Scientist: The target is a DUF721 domain-containing protein from Bacteroidota: MGKGNEYTLKEAIEAMLHAYKLDGKLSEVKLIGTWEKVMGPAIQKYTRKIFIRNRVLYVELASAVLREELSYGKSKIVQSLNEECGGQIIDDIVLT

The starting binder is a nanobody, numbered sequentially rather than by an antibody scheme: EVQLVESGGGLVQAGGSLRLSCVASGIDISHRMQAWYRQPPGNERDWVATILYSTTLYADSVKGRFTVSRDNAKNTLYLQMNSLEPEDTATYYCWDLPNKIWGQGTLVTVSS

Colleague: All structures and outcomes here are computed, not measured, so real binding may differ.

Scientist: Consider the binder's leucine 52 and tyrosine 53, both to phenylalanine. Does that raise, lower or preserve binding?

Colleague: It lowers predicted binding. Neither the starting design nor this CDR2 variant has a reliable placement on the target, so contacts cannot explain why.

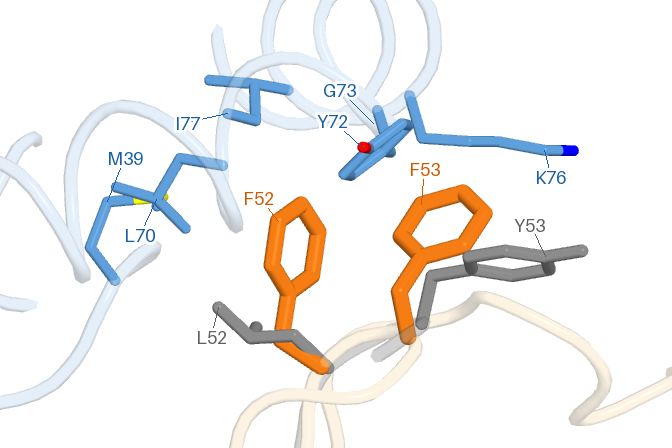
Leucine 52 and tyrosine 53 to phenylalanine, with the old binder overlaid on the new pose, old side chains gray, new ones orange, and target residues including Leu70 and Tyr72 blue. Here and below, any dashes link polar atoms that lie close in one sampled model; the discussion ignores those that don't recur across predictions.

Scientist: Would threonine 55 to glutamate, with lysine 100 to arginine, make the binder better?

Colleague: Probably not; predicted binding looks unchanged. Glu55 hydrogen-bonds to target Tyr46, while Arg100 hydrogen-bonds to the backbone of target Val38 and rests against target Lys76. These contacts bring no clear advantage, so the starting design stays.

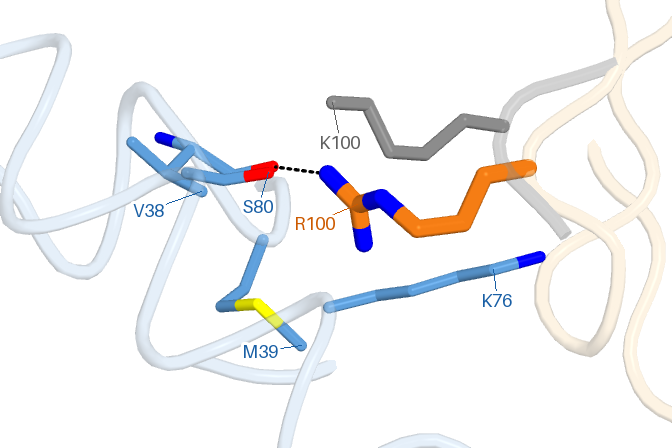
Lysine 100 to arginine near target Val38 and Lys76, with the old binder overlaid.

Scientist: Does the variant with leucine 52 to isoleucine and lysine 100 to aspartate show enhanced affinity?

Colleague: No, predicted affinity is diminished. Aspartate reverses a charge in CDR3, but without a dependable pose or separate substitutions, the cause stays open.

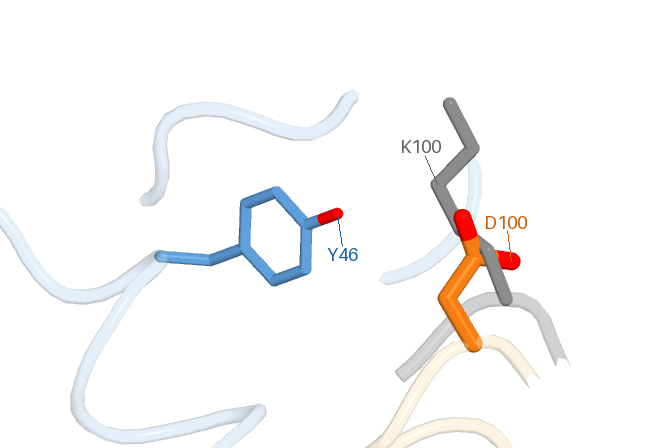
Lysine 100 to aspartate near target Tyr46, with the old binder overlaid.

Scientist: Would tyrosine 53 to alanine strengthen the binder's grip?

Colleague: No, it weakens the modelled grip. That suggests the large CDR2 side chain is useful, though the placement is too uncertain to say what it touches.

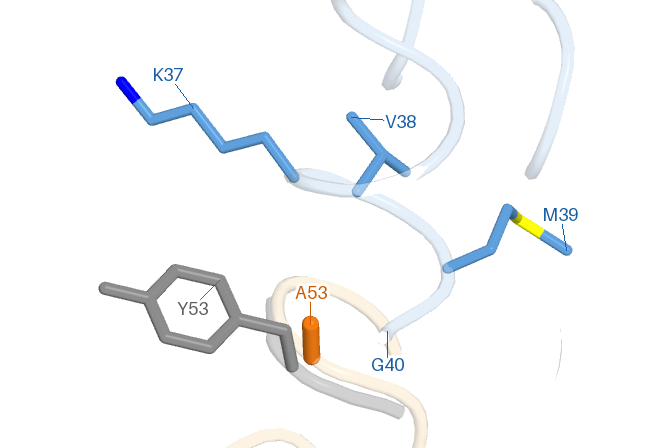
Tyrosine 53 to alanine near target Val38 and Met39, with the old binder overlaid.

Scientist: What do leucine 52 to alanine and leucine 57 to serine do to affinity?

Colleague: They reduce it in the prediction. Both remove hydrophobic surface from CDR2, which may matter, but there are no trustworthy contacts to compare.

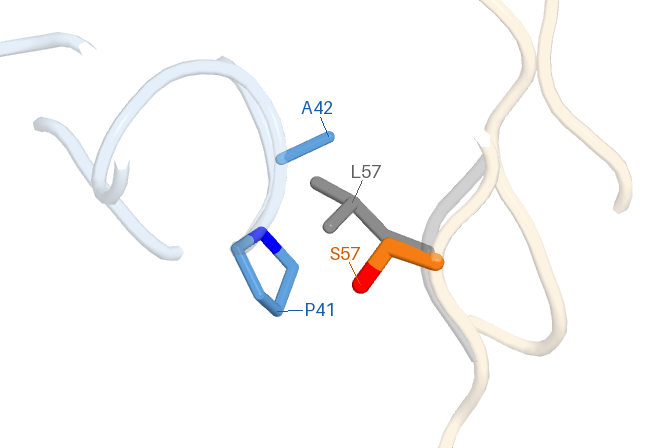
Leucine 57 to serine near target Pro41 and Ala42, with the old binder overlaid.

Scientist: Leucine 52 to lysine with proline 98 to histidine: keep or toss?

Colleague: Toss; computed binding worsens. CDR2 gains a charge and CDR3 loses a rigid residue, but the binder still finds no convincing position that would explain the result.

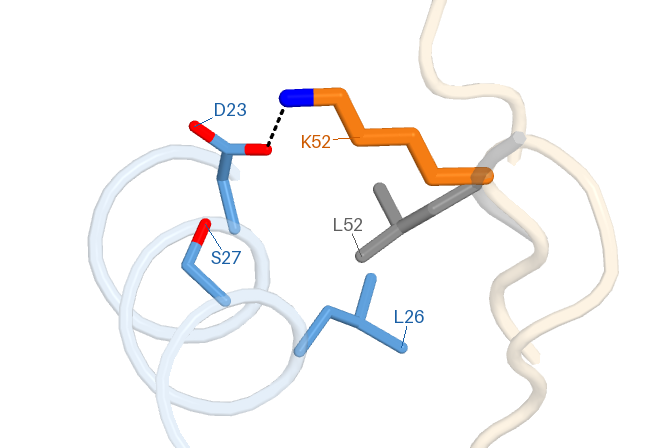
Leucine 52 to lysine near target Asp23, Leu26 and Ser27, with the old binder overlaid.

Scientist: Consider proline 98 to asparagine alone. Does it raise, lower or preserve binding?

Colleague: It preserves predicted binding. Asn98 lies against target Lys76, and proline seems dispensable here. The starting sequence remains the best design so far.

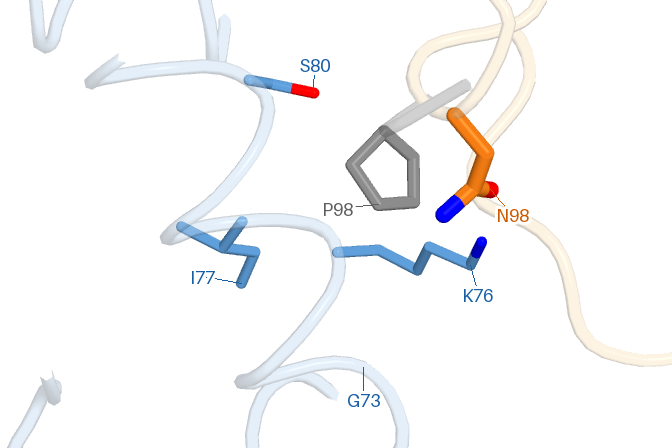
Proline 98 to asparagine near target Lys76 and Ile77.

Scientist: Would threonine 56 to leucine and leucine 97 to phenylalanine make the binder better?

Colleague: Probably, yes; predicted binding improves. Where the starting design has no settled pose, Phe97 in CDR3 now nestles against target Met39, Ile77 and Ser80. An aromatic ring plausibly suits this largely hydrophobic patch between helices. Leu56 in CDR2 makes no consistent contact, but this round cannot separate their contributions. Both carry forward.

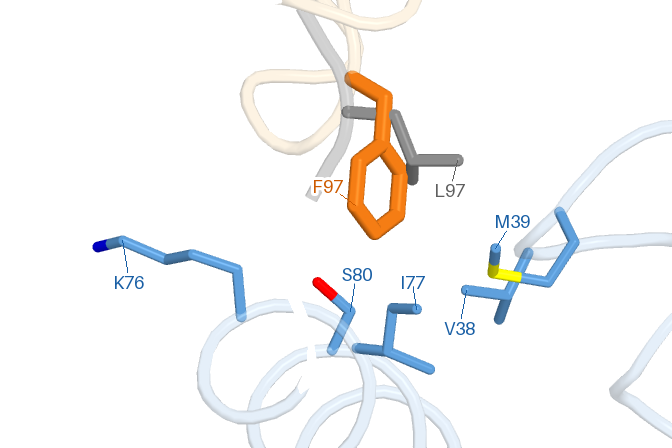
Leucine 97 to phenylalanine near target Met39, Ile77 and Ser80.

Scientist: Does adding lysine 100 to arginine enhance affinity over the best design so far?

Colleague: Yes, predicted affinity is enhanced, and the substitution stays. Arg100 keeps lysine's salt bridge with target Glu84 and adds packing against target Val38. Elsewhere, binder Leu52 meets target Leu66, and binder Tyr53 gains a backbone hydrogen bond to target Glu69. Arginine's longer reach may let it serve both neighbors. In the second round, paired with Glu55, it lacks that salt bridge and brings no gain, so its value seems to depend on context.

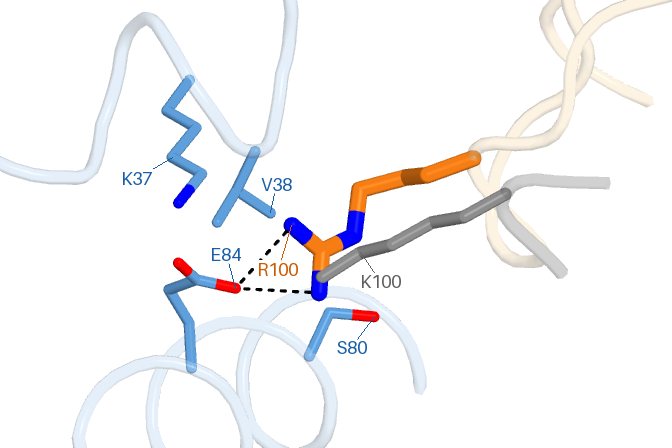
Lysine 100 to arginine near target Val38 and Glu84.

Scientist: Would arginine 32 to histidine and methionine 33 to leucine strengthen the grip?

Colleague: Yes, modelled binding strengthens, and both CDR1 substitutions carry forward. Neither residue at 32 touches the target steadily. Met33 contacts target Met39 and Ile43, whereas Leu33 retains only Ile43. Binder Thr55 takes over from Leu52 against target Leu66, and binder Tyr53 loses its backbone hydrogen bond. These contacts don't readily explain the gain.

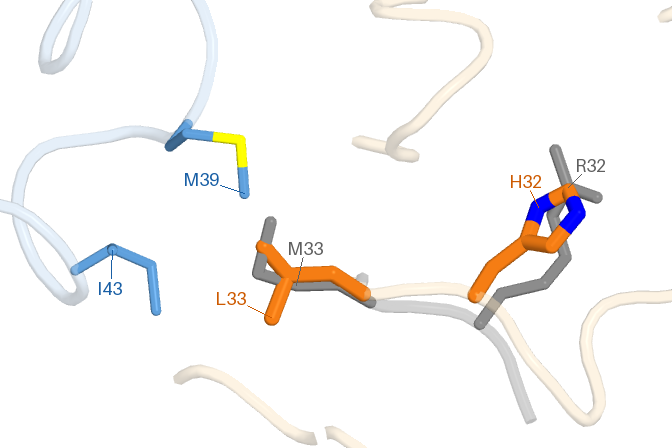
Arginine 32 to histidine and methionine 33 to leucine, with target Met39 and Ile43.

Scientist: What do leucine 33 to phenylalanine and leucine 52 to arginine do to affinity?

Colleague: They sharply reduce predicted affinity. Beforehand, Leu33 sits against target Ile43, and Leu52 against target Glu69 and Leu70; afterward, the binder has no reliable pose. The ring may crowd its site, or the charge may be unwelcome beside Leu70 despite the nearby glutamate.

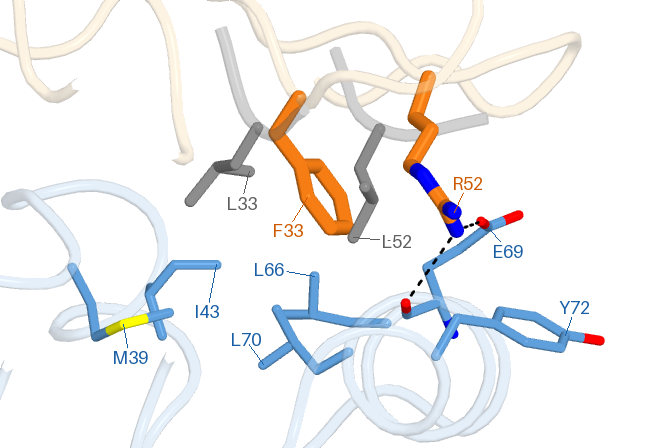
Leucine 33 to phenylalanine and leucine 52 to arginine, with target Ile43, Glu69 and Leu70.

Scientist: Tyrosine 58 to serine with tryptophan 95 to phenylalanine: keep or toss?

Colleague: Toss; expected binding is far worse, and the placement becomes uncertain. Tyr58 in CDR2 only grazes target Lys45, while Trp95 in CDR3 presses on target Met39. Shrinking that ring is the likelier cause, though neither substitution is isolated.

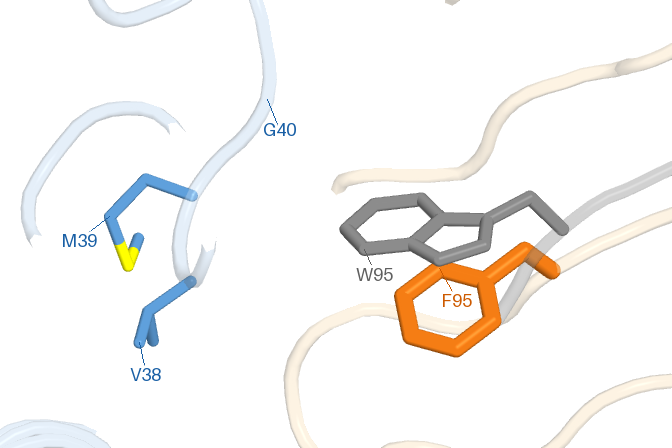
Tryptophan 95 to phenylalanine near target Val38, Met39 and Gly40.

Scientist: Consider tyrosine 53 to lysine with phenylalanine 97 to tryptophan. Does binding rise, fall or hold?

Colleague: It is predicted to fall. Lys53 still touches target Glu69 but loses tyrosine's contact with target Tyr72. Like phenylalanine, Trp97 meets target Val38, Met39 and Ile77; it also reaches Lys76 and swaps packing on Ser80 for a hydrogen bond. Lost aromatic packing at 53 or excess bulk at 97 could outweigh those additions.

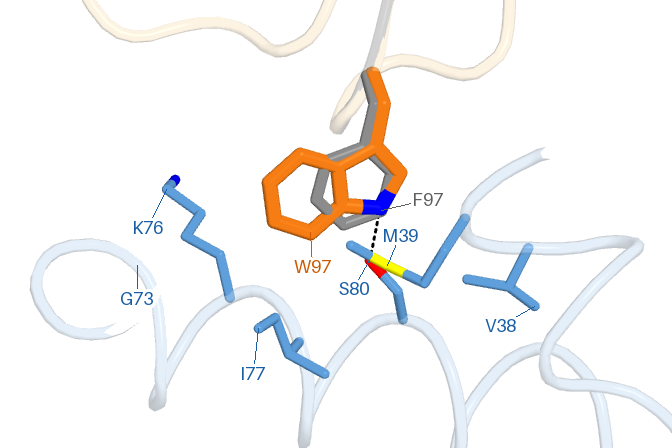
Phenylalanine 97 to tryptophan near target Met39, Lys76, Ile77 and Ser80.

Scientist: Would threonine 50 to tryptophan and serine 54 to arginine make the binder better?

Colleague: Probably not; the prediction looks far worse. In CDR2, Trp50 keeps threonine's contact with target Ala42 and adds Ile43. Arg54 keeps the backbone hydrogen bond to target Glu69 but trades serine's side-chain bond there for bonding and packing with target Tyr72. Binder Tyr37 gains contacts with target Ala42, but binder Leu33 leaves target Ile43, binder Trp47 leaves target Pro41, and binder Leu52 shifts from target Leu70 to Leu66. The larger residues seem to push the interface out of its fit.

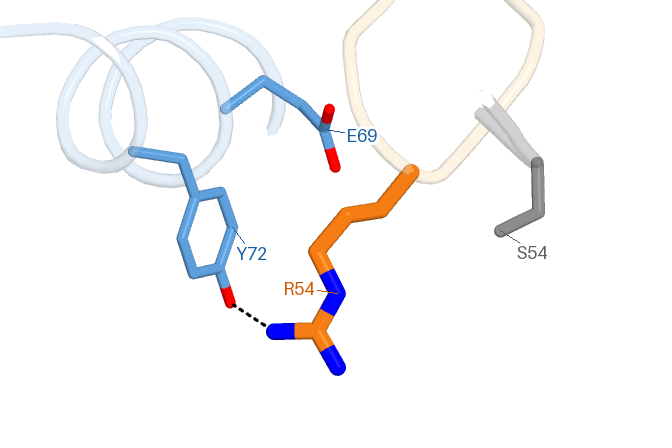
Serine 54 to arginine near target Glu69 and Tyr72, with the old binder overlaid.

Scientist: Does the variant with leucine 57 to isoleucine and tyrosine 58 to valine show enhanced affinity?

Colleague: No, computed affinity is comparable, and neither is adopted. Ile57 keeps leucine's contact with target Tyr46 and adds Ala42. Val58, like tyrosine, just brushes target Lys45. The ring at 58 appears dispensable, which adds to the suspicion that Trp95 is the more important loss in the earlier pair.

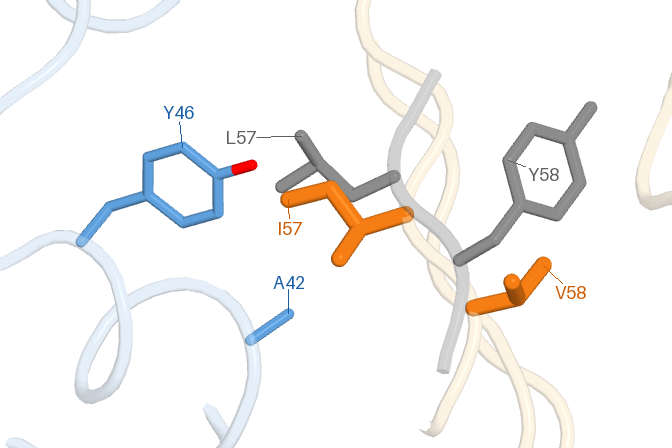
Leucine 57 to isoleucine and tyrosine 58 to valine, with target Ala42 and Tyr46.

Scientist: Would leucine 33 to isoleucine and phenylalanine 97 to glutamine strengthen the grip?

Colleague: No, the predicted grip weakens. Ile33 loses target Ile43 and scarcely reaches Leu70. Gln97 retains target Met39 and hydrogen-bonds to the Val38 backbone, but gives up Ile77 and Ser80. Binder Tyr53 and Arg100 gain hydrogen bonds, while Thr50 and Thr55 lose packing and Leu52 slides from target Leu70 to Leu66. The new polar contacts may be poor compensation for hydrophobic fit.

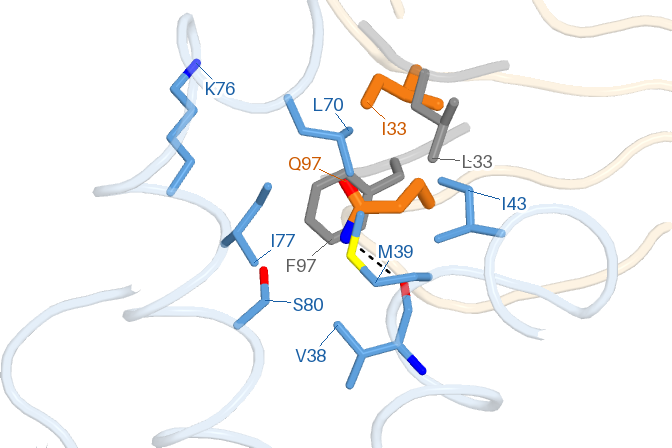
Leucine 33 to isoleucine and phenylalanine 97 to glutamine, with target Val38, Met39, Ile43 and Ile77.

Scientist: Which design is best overall?

Colleague: The one carrying His32, Leu33, Leu56, Phe97 and Arg100. It is predicted to bind far better than the start, with a confidently modelled interface: EVQLVESGGGLVQAGGSLRLSCVASGIDISHHLQAWYRQPPGNERDWVATILYSTLLYADSVKGRFTVSRDNAKNTLYLQMNSLEPEDTATYYCWDFPNRIWGQGTLVTVSS

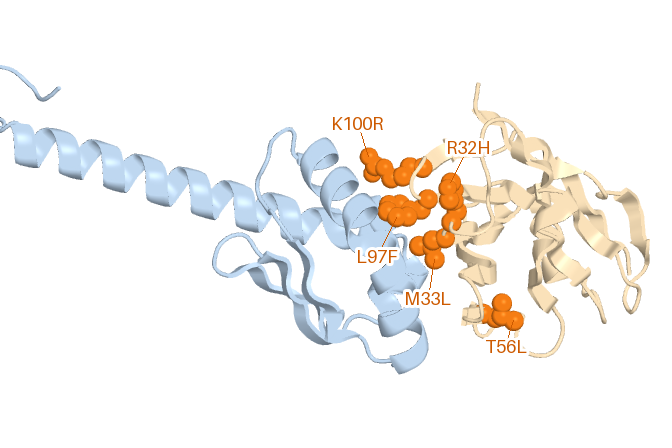
The whole final complex, with the target pale blue, the binder pale orange and side chains that differ from the start as orange spheres.

Scientist: What does this target want from a binder?

Colleague: The predictions favor aromatic CDR3 residues, with Trp95 on target Met39 and Phe97 across target Val38, Met39, Ile77 and Ser80. Beside them, they favor the long, positive Arg100, pairing with target Glu84.

They also favor medium-sized hydrophobic side chains: Leu33 on target Ile43, Leu52 on target Leu70, and leucine or isoleucine at 57 on target Tyr46. Aromatic Tyr53 meets target Tyr72, while small, polar Ser54 and Thr55 hydrogen-bond to target Glu69. In the framework, Tyr37 and Trp47 cover target Pro41 and Asp60 pairs with target Lys45, though no round varies them.

The predictions disfavor variants that add bulk at 33, 50 and 54, replace Leu52 or Tyr53, shrink Trp95, or make Phe97 larger or polar. Most of that evidence comes from paired substitutions, so individual blame is uncertain. Overall, they favor preserving the hydrophobic fit over adding hydrogen bonds at its expense.